# Interface substitutions in a minibinder against a MarR family regulator

The target is a DNA-binding transcriptional regulator of the MarR family from Oceanospirillaceae.

Target sequence: MNDKHATQDTKEQHLDLSHYFPYQLATLDTAVSQSISQLYSGRFNLNRQEWRIMAALGNTNAMSAKEIAAHCNLEKMQVSRTISRLRDSELIHQQEDHDDRRYTRLSLTEKGRGIYKKLVPLILAREAFILSALSDEELHQLLGLMEKIRHKALELQQWG

Starting binder sequence: HLRMNKENAAVFQPIERELYDRLEAVDELAEAGISEEEKERLYDAAFDIFLDKFDALQAAINQ

Predicted complex (target, then binder):
């Protein structure tokens, strides 16, 4: 006899993935991110981590790898690999810190700045289009609800 | 900022479509045999037109 039939009769707890909130969030993130990622992955051949680092450097004159990791919420190894790829593509350059040659500072090259200037308006327009599914009031409420959930989830990390 | 205005979001869609139409036209010329250097120059020109229009629309929205 197949034990699966006995299990189905036991009224055990089941997780419905399609109604599981973390999965619903991941599905939404995937849908939104795919339409935006086409802008940087298509003609500019950038992945998500590369774009995040370029975006951070676009807003700040120069950053250390440590500052980049913190700003982009990326692991140290991801940052190191992504910096290497961006440097090999000549989109960023790395220069020694004025006071200590062991510390590096990263900034966009002229080529990298050119790509950044082209991408930012496209990304902003695409985000605005996606969010146009909501009224201004609905978007404001959504952002507030997201903050409430985020704060509650962080309470569990403080317990751990 | 564009993020919070529904009607403003729709205003950029036509200029984005124009940009992609121009980029596709350059792709067709590339298949017809223009140099890689000429292709890149034509891409840059298409983006310059888009950026000019984007800046003008942004300024009008923010007025």

All structures and binding outcomes described here are computed, and none has been measured.

## Helix contacts and the N-terminal loop

The first candidate carries tryptophan in place of Phe54, a residue in binder helix 2 that rests against target Pro121. Predicted affinity for the target after this substitution is improved, and the candidate becomes the parent sequence. Trp54 keeps the proline contact and also reaches target Leu124, probably because the larger indole covers more nonpolar surface. Elsewhere in the binder, Met4 gains target Leu124 and Ala125 and Phe12 gains target Pro121, while Leu2, Gln13 and Phe47 lose some packing.

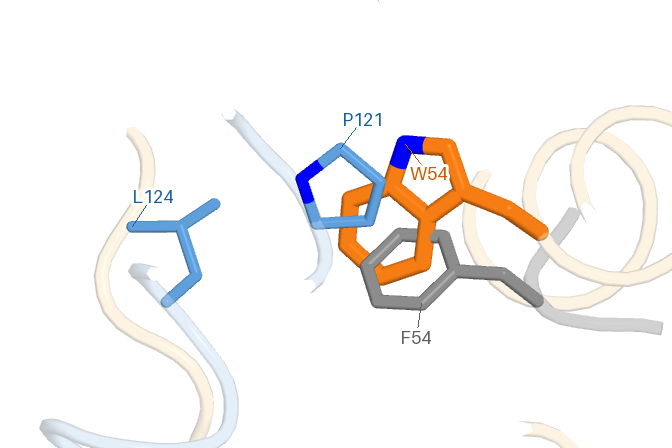
Tryptophan (orange) in place of binder Phe54 (gray), with target Pro121 and Leu124 (blue). Dashes in these pictures mark polar contacts in a single prediction; the text counts only contacts that most of the models share.

The next candidate has tyrosine in place of Glu16, which extends from binder helix 1 to touch target Leu122 and form a salt bridge with target Arg126. Incorporating tyrosine is predicted to reduce affinity sharply, and the parent is retained. No reliable bound arrangement emerges. A neutral, bulky ring cannot reproduce the charge pairing with arginine, which may account for the loss.

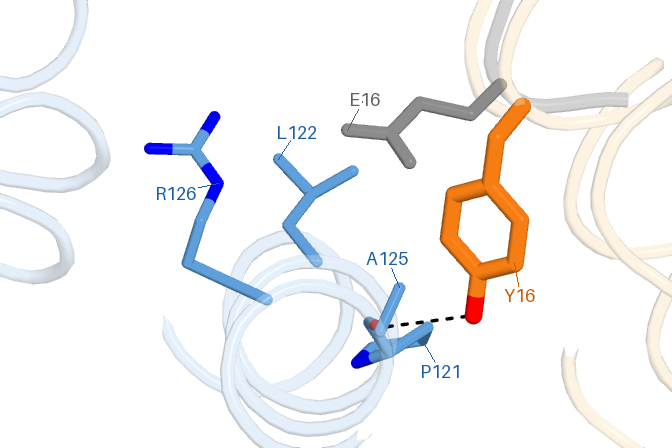
Tyrosine in place of binder Glu16, with target Pro121, Leu122, Ala125 and Arg126.

In the binder's N-terminal loop, lysine is tried in place of Arg3, which lies against target Glu127 and forms a salt bridge with it. The modelled effect on binding is detrimental, so arginine stays. Lys3 makes no persistent target contact, although binder Phe47 regains target Leu122. Positive charge alone appears insufficient here, perhaps because the broad guanidinium group offers more hydrogen-bonding geometries than an amine.

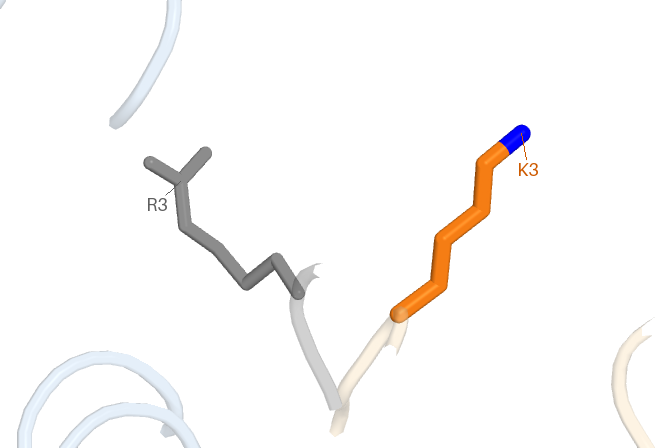
Lysine in place of binder Arg3, with the parent superimposed on the candidate's pose and no target residue near enough to draw.

Threonine in place of binder Glu16 is combined with valine in place of Asp44, in helix 2. In the parent, Glu16 engages target Leu122 and Arg126, and Asp44 pairs with target Lys118. Computed affinity after these substitutions is greatly reduced, and neither is kept. The binder cannot be placed with confidence. Removing the acidic partners of both basic residues is a plausible cause, but the share of each substitution is unresolved.

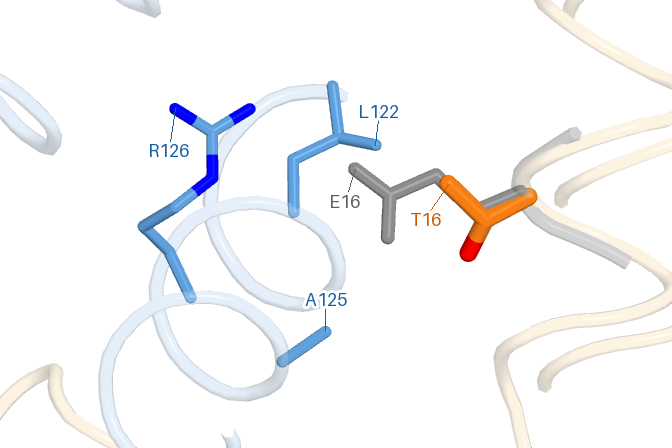
Threonine in place of binder Glu16, superimposed on the parent's pose, with target Leu122, Ala125 and Arg126.

Another candidate puts tyrosine in place of binder Trp54, whose indole spans target Pro121 and Leu124. Incorporating this substitution is expected to lower affinity substantially, and tryptophan remains. The prediction yields no dependable pose. Since phenylalanine supports a bound model in the starting design, smaller ring size is an incomplete explanation; the added hydroxyl may be poorly accommodated on this nonpolar patch.

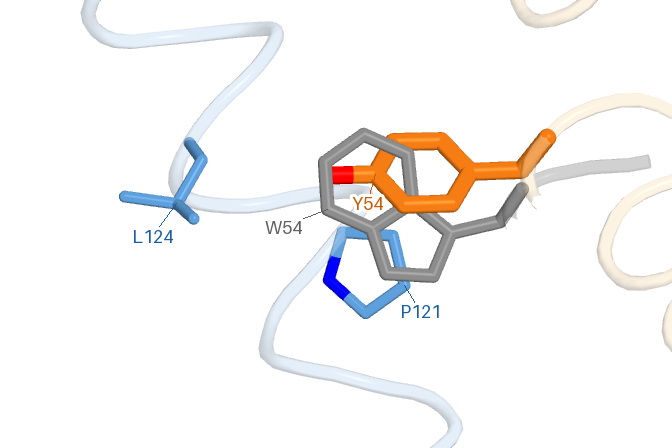
Tyrosine in place of binder Trp54, with target Pro121 and Leu124.

## The hydrophobic center and its margins

Arginine is introduced in place of Phe47, a residue of binder helix 2 that sits against target Arg43, Phe44 and Lys118. The predicted effect on binding is detrimental, and the parent stands. The binder adopts a different pose, in which Arg47 touches target Pro121. The likely difficulty is that a positive charge replaces an aromatic ring in a site already flanked by basic side chains.

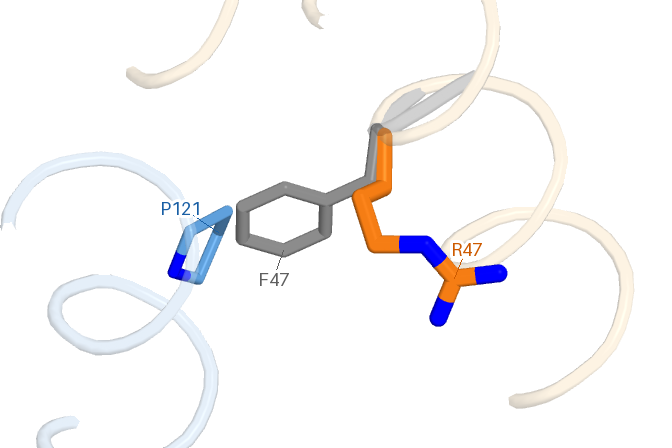
Arginine in place of binder Phe47, with target Pro121 and the parent superimposed on the candidate's pose.

In binder helix 1, phenylalanine is tried in place of Leu19, which contacts target Leu122. Modelled affinity after this substitution is reduced, so leucine is retained. Phe19 still touches target Leu122, but binder Glu16 no longer does. The larger, more rigid side chain may crowd its neighbor one helical turn away without reaching any new partner.

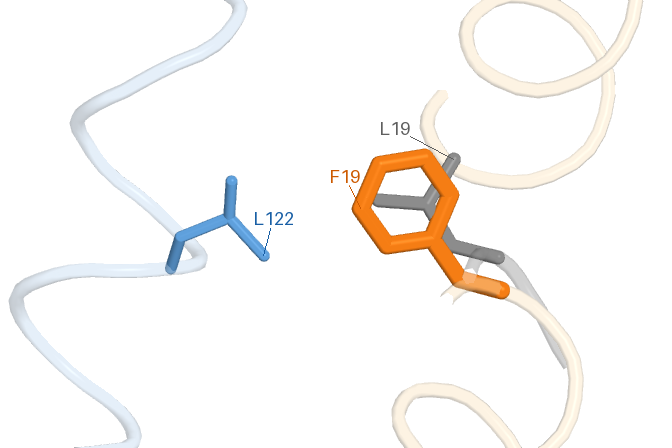
Phenylalanine in place of binder Leu19, with target Leu122.

The following candidate has tryptophan in place of binder Phe12, in helix 1, and valine in place of binder Phe47. Phe12 covers target Pro121 and Ala125, while Phe47 meets target Arg43, Phe44 and Lys118. Incorporating the pair is predicted to reduce affinity severely, and both are set aside. No well-defined complex results. Extra bulk at position 12, lost aromatic surface at position 47, or both could be responsible.

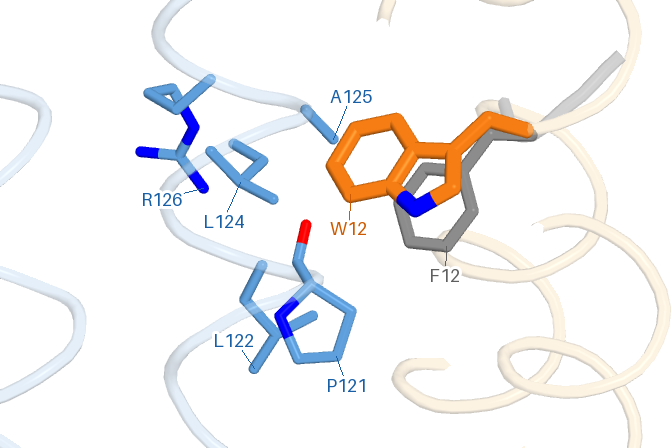
Tryptophan in place of binder Phe12, superimposed on the parent's pose, with target Pro121, Leu122, Leu124, Ala125 and Arg126.

At the margins, glycine in place of binder Leu2 accompanies histidine in place of binder Asp27. Leu2, in the loop, only grazes target Leu124, whereas Asp27, in helix 1, forms a salt bridge with target Arg43. The computed effect on binding is roughly neutral, and the parent sequence is unchanged. Gly2 remains in marginal contact with the leucine, and His27 has no consistent partner. This suggests that neither the Leu2 side chain nor this salt bridge is essential, although opposing effects could cancel.

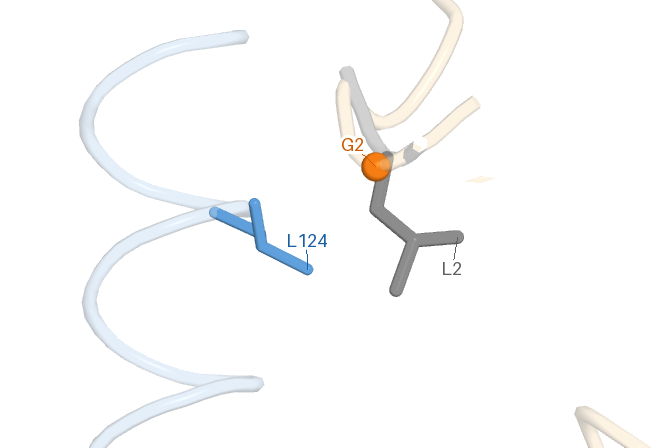
Glycine in place of binder Leu2, with target Leu124.

Arginine is next examined in place of Phe50, which projects from binder helix 2 onto target Pro121 and Leu122. Predicted affinity after this substitution is reduced, and phenylalanine stays. The pose shifts, with Arg50 keeping only the leucine contact. Binder Met4 leaves target Leu124 and Ala125, and binder Arg3 loses its bridge to target Glu127. New packing, including binder Met4 and Ala9 against target Phe129, apparently fails to offset placing a charge on a nonpolar surface.

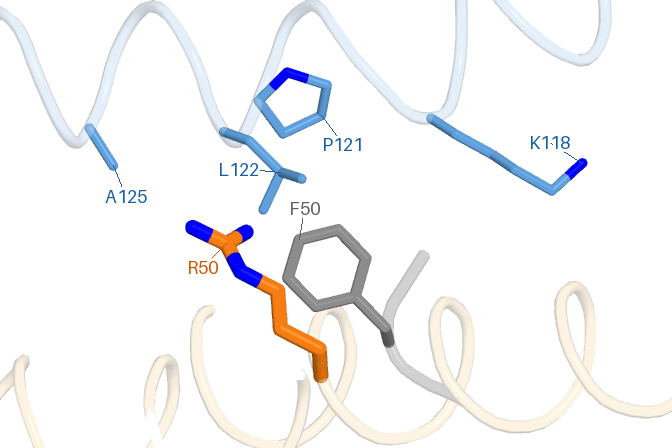
Arginine in place of binder Phe50, with target Lys118, Pro121, Leu122 and Ala125.

The adjacent position receives phenylalanine in place of binder Leu51, which leans on target Lys118 in the parent. Incorporating the ring is expected to reduce affinity, and it is not carried forward. Phe51 contacts target Pro121 in a displaced pose. Binder Arg3 exchanges target Glu127 for Asp136, and binder Ala9 and Phe47 gain packing while Met4 and Phe12 lose some. The added bulk may prevent the helices from seating as before.

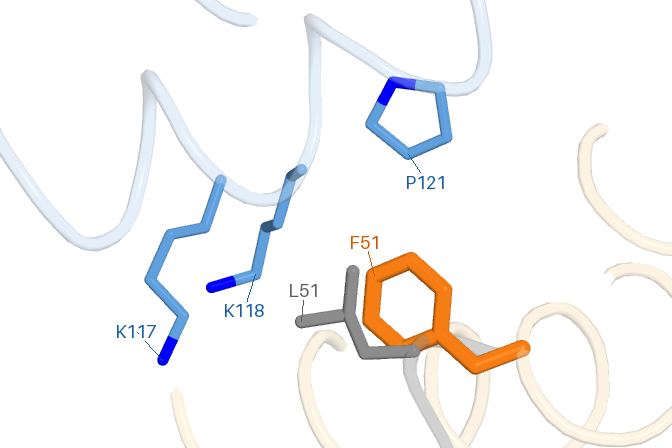
Phenylalanine in place of binder Leu51, with target Lys117, Lys118 and Pro121.

Alanine is then tried in place of binder Leu19, the helix 1 partner of target Leu122. The modelled effect on binding is strongly detrimental, and the parent is kept. The binder's position on the target becomes uncertain. Together with the phenylalanine result, this points to a size preference: alanine is probably too short to maintain the packing, while leucine fills the space without crowding it.

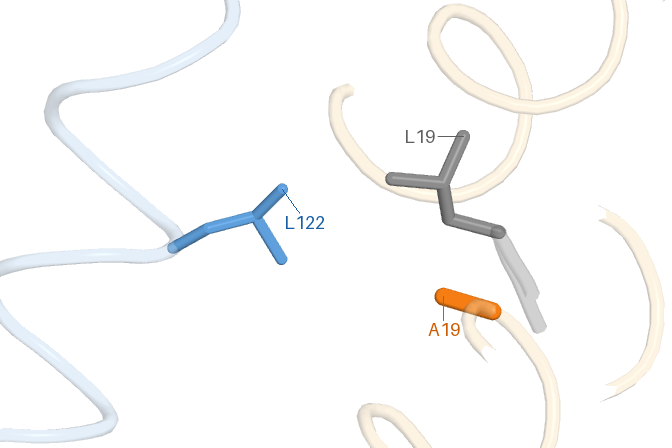
Alanine in place of binder Leu19, with target Leu122.

## The start of helix 1 and the outer positions of helix 2

One candidate combines phenylalanine in place of binder Ala9, in helix 1, with glutamate in place of binder Tyr43, in helix 2. The original residues make only glancing contact with target Ala128 and Arg43, respectively. Computed affinity after these substitutions is improved, and both enter the parent sequence. Phe9 lies across target Ala125, Ala128 and Phe129, and Glu43 forms a salt bridge with target Arg43, while binder Lys6 loses contact with target Ser132. Both new interactions are chemically complementary, so the gain cannot be assigned to either alone.

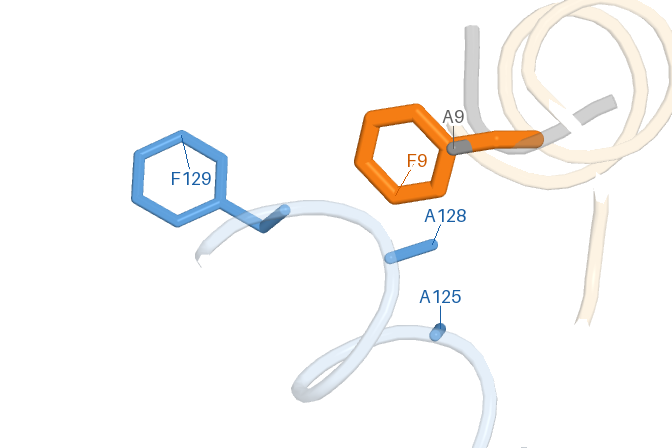
Phenylalanine in place of binder Ala9, with target Ala125, Ala128 and Phe129.

In the loop preceding helix 1, tyrosine is introduced in place of binder Met4, which nestles against target Leu124 and Ala125. Incorporating tyrosine is predicted to reduce affinity, so methionine remains. Tyr4 touches target Ala128 instead. Binder Arg3 separates from target Glu127, and binder Lys6 loses a hydrogen bond to the backbone of target Leu134, although binder Glu16 recovers its bridge to target Arg126. A rigid ring may fit this loop less readily than flexible methionine.

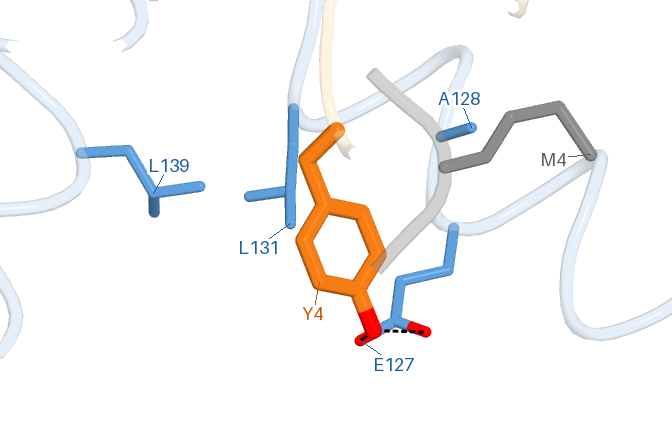
Tyrosine in place of binder Met4, with target Glu127, Ala128, Leu131 and Leu139 and the parent superimposed on the candidate's pose.

Toward the end of binder helix 2, valine is tried in place of Gln58, which has no stable contact with the target. The computed effect on binding is detrimental, and glutamine is retained. Val58 likewise finds no lasting partner, so the contacts do not explain the result. The low helix propensity of β-branched valine is one possibility.

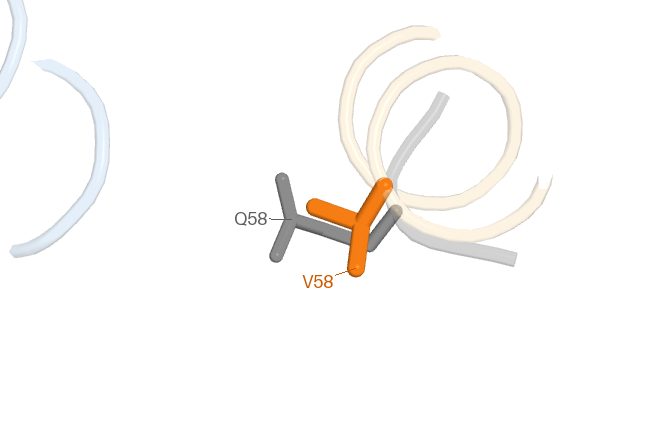
Valine in place of binder Gln58, with no target residue near enough to draw.

The next candidate carries tyrosine in place of binder Phe12, the helix 1 ring resting on target Pro121 and Ala125. Predicted affinity after this substitution is greatly improved, and the candidate becomes the parent sequence. Tyr12 keeps only the alanine contact. In the loop, binder His1 now reaches target Leu131, Leu139 and Leu143, while binder Arg3 releases target Glu127 and binder Met4 releases target Leu124. The benefit may come from this rearrangement, since the contacts of the tyrosine itself do not account for it.

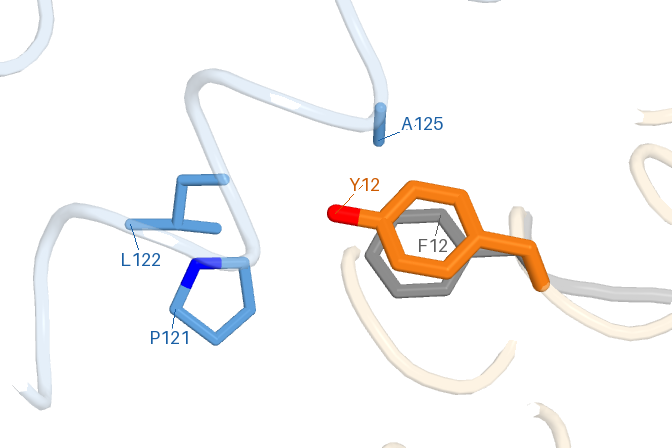
Tyrosine in place of binder Phe12, with target Pro121, Leu122 and Ala125 and the previous parent superimposed on the candidate's pose.

Valine is examined in place of binder Phe9, which now contacts target Ala128 and Phe129. Incorporating valine is expected to reduce affinity markedly, and phenylalanine stays. Val9 touches the same residues, but the binder moves and its His1 loses target Leu131, Leu139 and Leu143. Gains elsewhere, including a hydrogen bond from binder Tyr20 to target Arg126, do not appear to compensate. The phenyl ring probably helps set a pose that lets the N terminus reach those leucines.

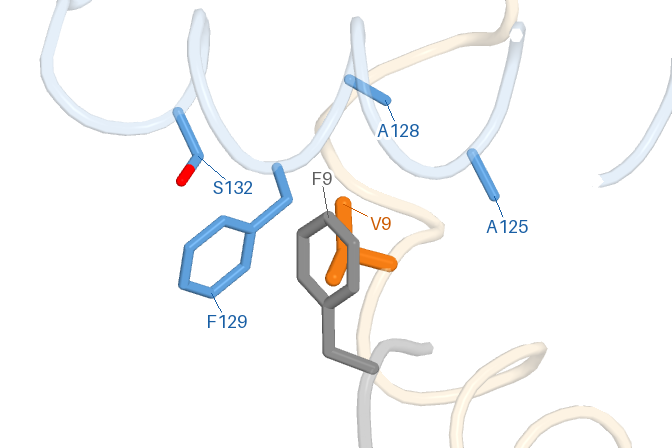
Valine in place of binder Phe9, with target Ala125, Ala128, Phe129 and Ser132.

## The interface as a whole

The best-ranked design carries phenylalanine in place of Ala9, tyrosine in place of Phe12, glutamate in place of Tyr43 and tryptophan in place of Phe54. Its predicted binding is far better than that of the starting design, and its interface is modelled with confidence.

Final binder sequence: HLRMNKENFAVYQPIERELYDRLEAVDELAEAGISEEEKERLEDAAFDIFLDKWDALQAAINQ

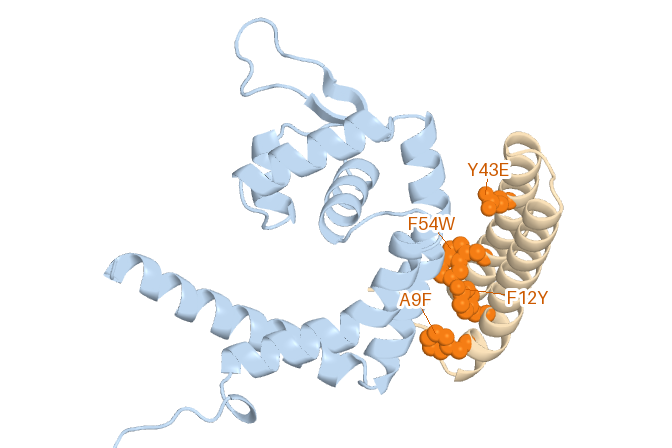
The final complex, with the target in pale blue, the binder in pale orange and side chains that differ from the start as orange spheres.

The predictions favor a binder that covers the target's nonpolar helical face, from Pro121 to Phe129, with aromatic side chains: phenylalanine at binder positions 9 and 50, tyrosine at 12 and tryptophan at 54. Binder Phe47 extends this surface to target Phe44 and Lys118, and leucine is the preferred size among those tried at binder positions 19 and 51.

Around this center, the models favor acidic binder residues facing basic target residues: Glu16 opposite Arg126, Asp44 opposite Lys118, and Glu43 and Asp27 opposite Arg43. Only Glu16 is supported by an isolated substitution, and Asp27 may be dispensable. In the binder loop, arginine is preferred at position 3 and methionine at 4. In the final model, Arg3 pairs with target Asp136 and hydrogen-bonds to the backbone of target Leu131 and Leu134, while binder His1 rests on the nearby leucines.

The predictions disfavor arginine at binder positions 47 and 50, added bulk at 4, 19 and 51, smaller side chains at 9 and 19, loss of the glutamate at 16, and valine at 58. Even conservative exchanges depend on their site, as tyrosine is strongly favored at position 12 and strongly disfavored at 54.